Interviewer: The target is Replication-associated protein ORF2/G2P domain-containing protein, from Solimonas fluminis.

Target sequence: MLRAWVDFLVDTDLPIFATLTFRRPVTQRTALRSFREMIDFTNRKLYGTRCWKKPNLLLRWAVVVERGVEGLLHVHALLDAPERDLVLATRHLERVWRKYQGIAQIGPVRSSERCVRYLCKTLPQDGQVELSRNLKKFPK

Starting nanobody binder, numbered sequentially: EVQLVESGGGLVQTGDSLRLSCAASGSLSNLIYMAWFRQAPGKQRELVARVSNSGSITYADFAKVRFTISRDTAKQTVYLQMSSLRPEDTAVYYCAVTLLSGNYWGQGTQVTVSS

Structure prediction before any mutation:
């Protein structure tokens, strides 16, 4: 299970890694919803309110929620956008998260395998990976 | 501020090889991609090849067999080795760098492949 996830995510070559925190305690369900809302807002800012009609332009992402120090949840994500939009996309993601949720640390992936292993480190216990629809083909 | 200087273009014959170089001056903080694009007369600029900060490489279909991108991190330099050149490879070749802070382009270097 874990090796399959690591191999899959490395193969996606997502070039951006994000660590997103909350200024308050939240549930895993709320953390995932907050992440998805940030993504949706950013897609709409980049491509308009009908962005769903052009799924190849939408952000690609993989996300894990994990417990950080003192039980507060963190969100870790791998992300991509079309190359010409990538700078603006990351600025929107950062701005939206910082406005509503907490700290956003967004940077380039240095080593795909190390970064993916870090993102997946809680999967053996009780973690799960959620994928954007335009990335969604994890082999079973 | 990043400045990009391409070199290595020129006039060559069909079947020849060329090696393009692109040196970046300034800080490459938060580098996402280094890449080569090209633009032939009357056509849109198109990706030739790119390398990510993690070392992942993407080639356009026309470049997969004949071209090789490589990167020298210490010199902040990206290379494009072009082999078996054809007249349709005639274009201005541009170096590009994508940082989280912005996109940067070189001035371009002309490659002309004669019959």
């Amino acid at each position: 299970m874990l090796r399959a996830w690591v191999d899959f995510l490395v193969d996606t070559d997502l070039p951006i890694f994000a660590t997103l925190t909350f200024r308050r305690p939240v549930t895993q369900r709320t953390a995932l919803r907050s992440f998805r809302e940030m993504i949706d807002f950013t897609n709409r800012k980049l491509y308009g309110t009908r962005c769903w009609k052009k799924p190849n332009l939408l952000l690609r992402w993989a996300v894990v929620v994990e417990r950080g120090v003192e039980g507060l949840l963190h969100v870790h994500a791998l992300l991509d956008a079309p190359e010409r939009d990538l700078v603006l996309a990351t600025r929107h993601l950062e701005r939206v998260w910082r406005k509503y949720q907490g700290i956003a640390q967004i940077g380039p992936v240095r080593s795909s395998e190390r970064c993916v292993r870090y993102l997946c480190k809680t999967l053996p216990q009780d973690g799960q990976v959620e994928l954007s629809r335009n990335l969604k083909k994890f082999p079973k | 501020e990043v400045q990009l200087v391409e070199s290595g273009g020129g006039l060559v014959q069909t079947g020849d090889s060329l090696r393009l170089s692109c040196a970046a001056s300034g800080s490459l903080s938060n580098l996402i991609y280094m890449a080569w694009f090209r633009q032939a007369p009357g056509k849109q600029r198109e990706l030739v090849a790119r390398v990510s900060n993690s070392g992942s490489i993407t080639y356009a279909d026309f470049a997969k067999v004949r071209f090789t991108i490589s990167r020298d991190t210490a010199k902040q330099t990206v290379y494009l080795q072009m082999s078996s050149l054809r007249p349709e490879d005639t274009a201005v070749y541009y170096c590009a760098v994508t940082l989280l802070s912005g996109n940067y382009w070189g001035q371009g270097t002309q490659v002309t492949v004669s019959s």

Designer: Every complex here is a computed model, so the structures and binding outcomes are predictions rather than measurements.

Interviewer: The first step is S101T in the binder's CDR3, where the serine's backbone hydrogen-bonds to target R91. What happens?

Designer: Predicted binding is essentially unchanged, so the starting sequence remains the working design. Threonine only grazes target V87 and R91, without that bond. Elsewhere, binder S29 gains a backbone hydrogen bond to target R110 and some packing shifts, so gains and losses may cancel.

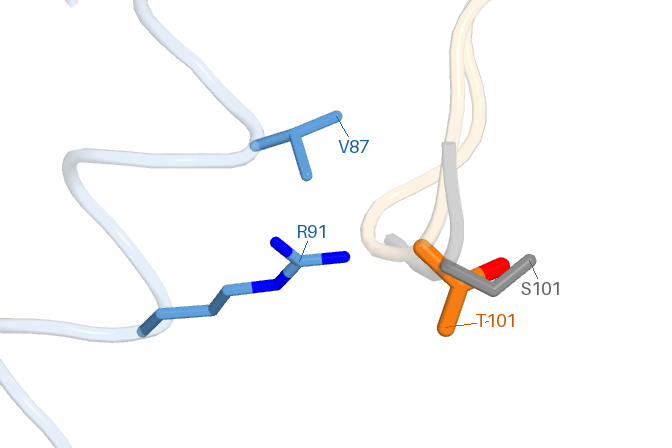
S101T beside target V87 and R91, with the old side chain gray, the new one orange and target residues blue. The close-ups each come from a single predicted structure, whose polar contacts are dashed; the text follows the consensus of the predictions, so the two can differ.

Interviewer: Binder S54, in CDR2, rests against target V109. What does S54D do?

Designer: It is predicted to diminish binding sharply, and serine stays. The variant has no reliable modelled placement on the target, so contacts cannot explain the result. Aspartate may be too large here, and its charge costly to shield from water.

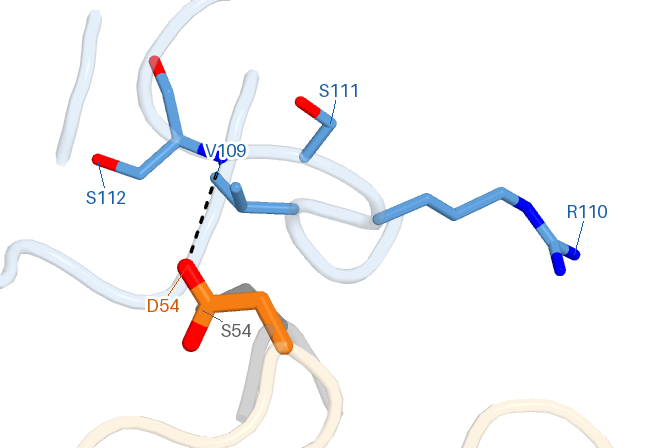
S54D with target V109, R110, S111 and S112.

Interviewer: In CDR3, binder T98 hydrogen-bonds to target E83. How about T98N?

Designer: That replacement is predicted to diminish binding and is dropped. Asparagine bonds to the backbone of E83, while binder R50 gains a salt bridge with target D13 but also approaches the like-charged target R60. The larger amide may nudge the binder into a less comfortable fit.

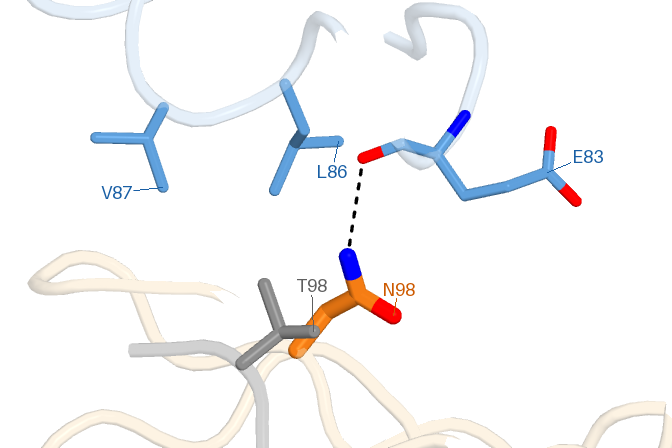
S54D aside, this close-up shows T98N with target E83, L86 and V87.

Interviewer: Back at binder S54, against target V109, what comes of S54E?

Designer: Glutamate is predicted to diminish binding greatly, so the working design stands. It lies against target S112 and bonds to its backbone, but sits near the negative target D13. Binder N53 also loses its hydrogen bond to the V109 backbone. Bulk and charge repulsion probably both contribute.

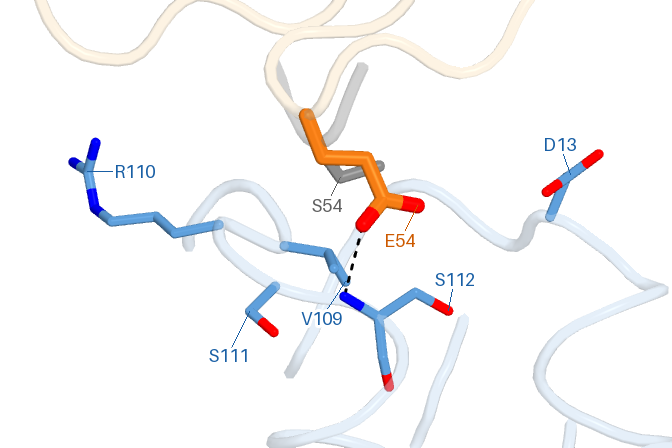
S54E with target D13 and V109 through S112.

Interviewer: I32, in the binder's CDR1, nestles against target P15, I16 and L86. What about I32A?

Designer: We keep isoleucine, because alanine is predicted to diminish binding. Its methyl group hardly reaches I16 and L86, and binder L100 loses contact with target T90. This hydrophobic patch seems to need a side chain large enough to cover it.

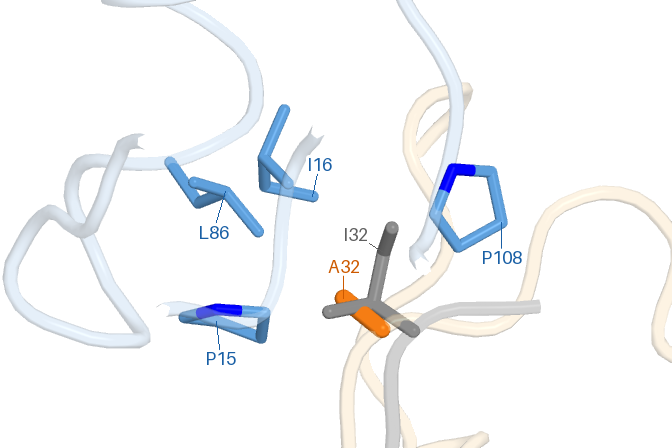
I32A with target P15, I16, L86 and P108.

Interviewer: Binder R50, in CDR2, forms a salt bridge with target E83. The next step is R50Y.

Designer: This is predicted to diminish binding severely and is not kept. No dependable binding arrangement emerges, so there are no new contacts to interpret. Neutral tyrosine cannot form a salt bridge, which suggests the positive charge matters, though the rigid ring could also fit badly.

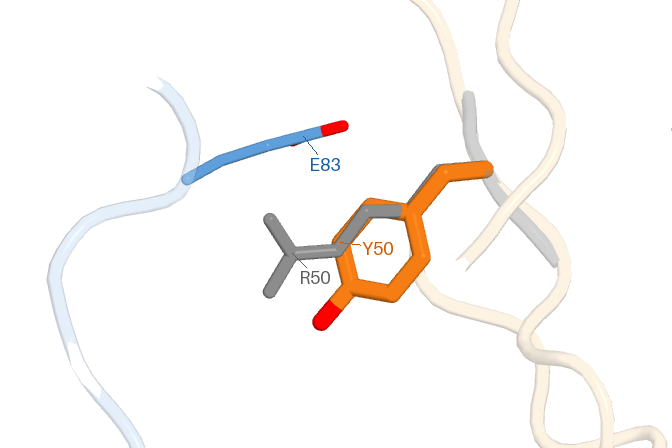
R50Y, laid onto the earlier design's pose, with target E83.

Interviewer: What about T98A, at the binder threonine that hydrogen-bonds to target E83?

Designer: It is predicted to boost binding and enters the working design. Alanine itself only brushes target V87. However, binder Y33 now bonds to the E83 backbone, binder L47 leans on E83, and the backbone of binder R45 bonds to target R84, although some packing elsewhere is lost. Given the asparagine result, I infer that a smaller residue lets the binder settle better against this helix.

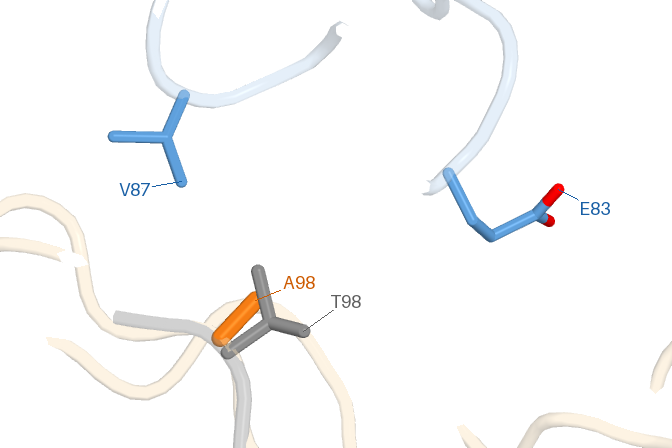
T98A with target E83 and V87.

Interviewer: Binder I57, in CDR2, makes only glancing contact with target D13. Does I57K change anything?

Designer: It is predicted to leave binding about level, so isoleucine stays. Lysine remains just as marginal to D13 and forms no salt bridge, while binder R45 and S56 lose their hydrogen bonds to the target. A complementary charge presumably offers little unless it reaches its partner.

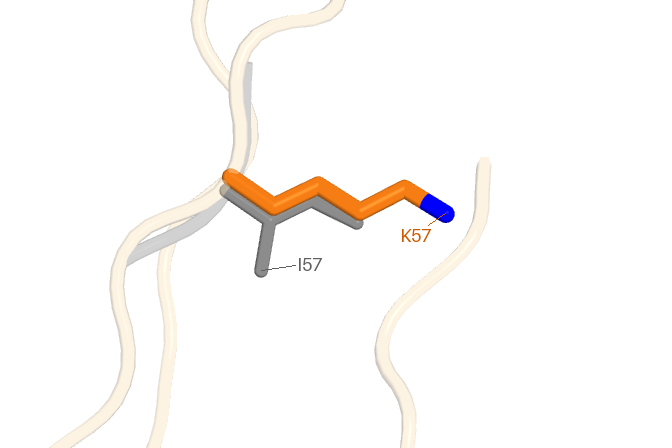
I57K, with no target residue close enough to be drawn.

Interviewer: Its binder neighbor T58 also just skims target D13. And T58K?

Designer: This lysine is predicted to boost binding, and it joins A98 in the working design. It forms a salt bridge with target E83. It also comes near the positive target R60, but the attraction apparently outweighs that repulsion. Moving the same charge one position along gives it a partner.

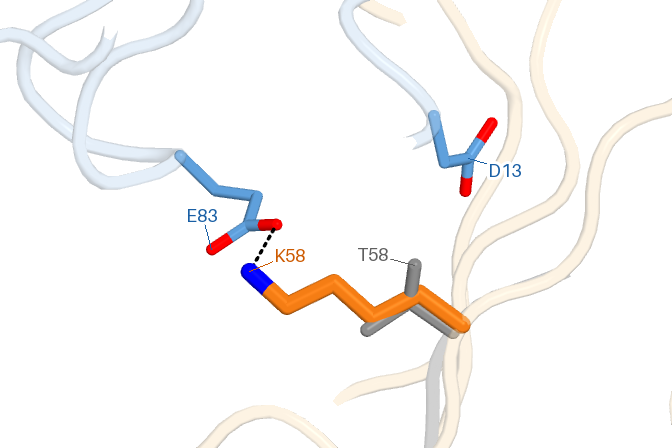
T58K with target D13 and E83.

Interviewer: Binder S52, also in CDR2, lightly touches target D13 and P15. How does S52R fare?

Designer: Arginine is predicted to diminish binding, so it is set aside. Its own contacts look attractive: salt bridges with target D13 and D80, a bond to the D13 backbone, and packing against P15. Yet binder I32, Y33 and L47 lose their packing against target P15, L86 and E83, respectively. The long side chain probably makes room for itself at their expense.

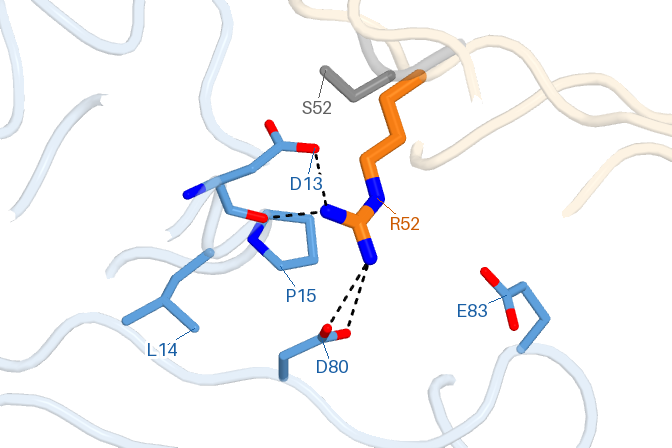
S52R with target D13, L14, P15, D80 and E83.

Interviewer: In the working design, binder S54 now sits against target V109 and S111 and hydrogen-bonds to S112. What does S54T give?

Designer: Even this modest replacement is predicted to diminish binding, and serine remains. Threonine keeps those contacts and adds target R110, but binder S56 loses a hydrogen bond to S112, and binder R45 its bond to target R84. The extra methyl may be enough to shift the binder.

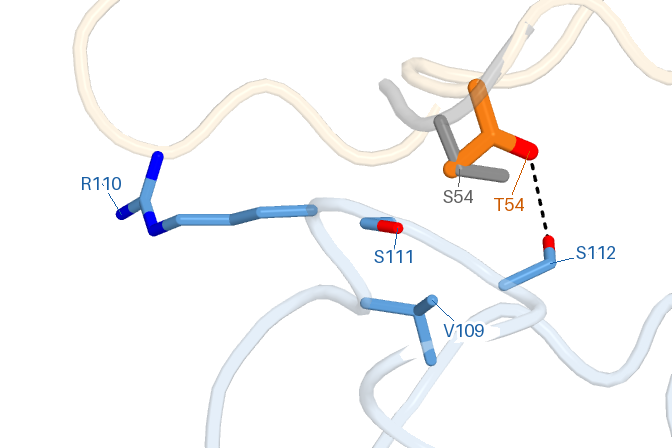
S54T with target V109, R110, S111 and S112.

Interviewer: Binder N103, in CDR3, is only just in reach of target R84 and V87. What follows from N103L?

Designer: Leucine is predicted to boost binding and is carried forward with A98 and K58. It lies against R84, as F37 of the binder's framework now does, while binder R45 loses its backbone bond there. Arginine has a hydrocarbon stem beneath its charged tip, which likely gives these nonpolar side chains a useful surface.

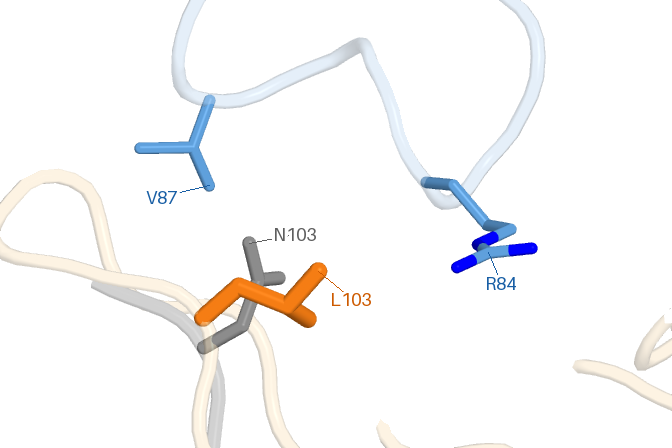
N103L with target R84 and V87.

Interviewer: Next door, binder G102 has faint contact with target V87 and R91. What about G102K?

Designer: The prediction is for much the same binding, so glycine stays. Lysine engages those residues no more closely, and binder L100 trades contact with target P108 for T90. The added side chain probably remains mostly in water.

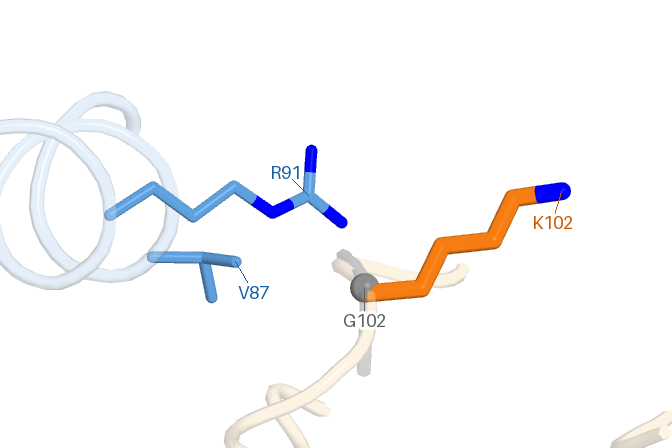
G102K with target V87 and R91.

Interviewer: Binder N53, in CDR2, hydrogen-bonds to the backbone of target V109. How does N53L compare?

Designer: Binding is predicted to hold steady, and the working design keeps asparagine. Leucine gives up the hydrogen bond but rests against target P108 and R110. The new packing seems to compensate for the lost polar contact.

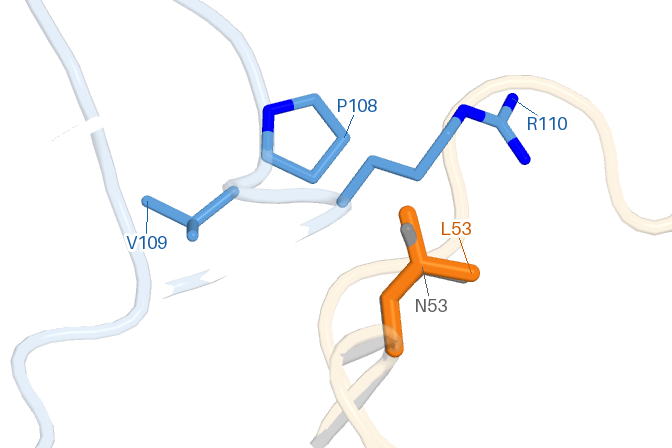
N53L with target P108, V109 and R110.

Interviewer: Binder S54 still contacts target V109 and bonds to S112. What is the outcome of S54M?

Designer: Methionine is predicted to diminish binding and is not adopted. It spreads along target V109 through S112 but lacks serine's hydrogen bond. Binder S56 also loses packing against target D13, and binder L100 against target P108. Every replacement tried here is larger than serine and fares worse, whether charged, polar or nonpolar, which points to limited room.

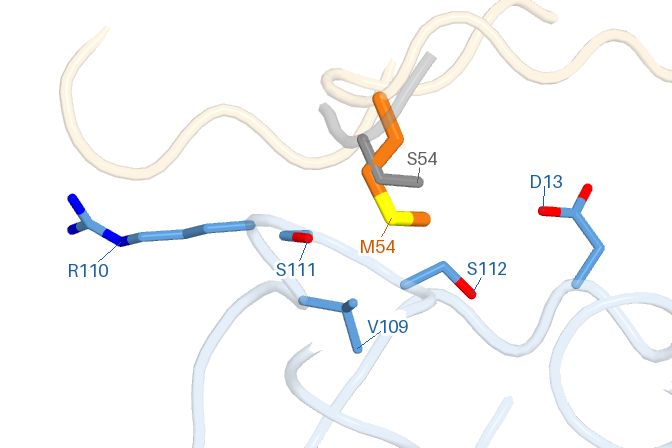
S54M with target D13 and V109 through S112.

Interviewer: Binder S56, in CDR2, touches and hydrogen-bonds to target D13. What does S56H do?

Designer: It makes little predicted difference to binding, so serine is retained. Histidine bonds to the backbone of target V10 instead, and lies against V10 and D13. Binder R45 regains its bond to target R84, while binder S54 loses contact with target V109. These exchanges appear to balance.

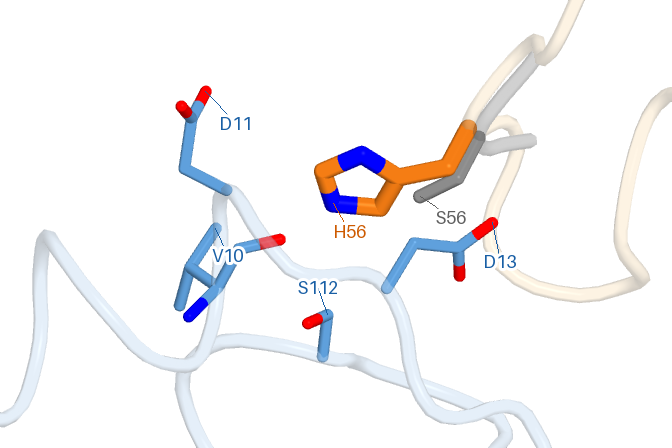
S56H with target V10, D11, D13 and S112.

Interviewer: Which design comes out best overall?

Designer: The one carrying T58K, T98A and N103L. It is predicted to bind far better than the starting nanobody, and its interface is modelled with confidence.

Final sequence: EVQLVESGGGLVQTGDSLRLSCAASGSLSNLIYMAWFRQAPGKQRELVARVSNSGSIKYADFAKVRFTISRDTAKQTVYLQMSSLRPEDTAVYYCAVALLSGLYWGQGTQVTVSS

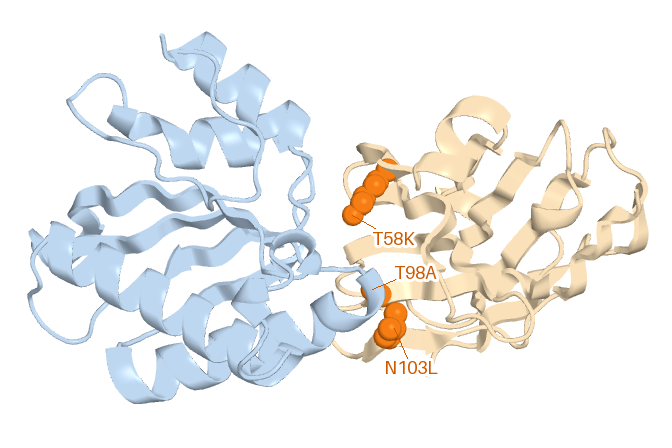
The whole final complex, with the target pale blue, the binder pale orange and side chains that differ from the start as orange spheres.

Interviewer: So what does this target want from a binder?

Designer: The predictions favor well-placed positive charge facing its acidic residues. Binder R50 forms salt bridges with target D13, D80 and E83, and binder K58 also pairs with E83. They favor substantial hydrophobic side chains too: binder I32 against target P15 and I16, and binder L103, beside F37, against target R84. Binder Y33 on target E83 and L86, and binder L100 on target G107 and P108, add to the modelled interface, though neither is varied here.

Small residues are favored at two binder positions: alanine at 98, near the helix holding target E83 and V87, and serine at 54, against target V109 and S112. Binder positions 53, 56, 57, 101 and 102 tolerate the replacements tried, without a clear gain.

The predictions argue against enlarging binder position 54, especially with an acidic residue, and against tyrosine at 50, alanine at 32 or asparagine at 98. They also discourage arginine at 52, where new salt bridges come with a loss of existing packing.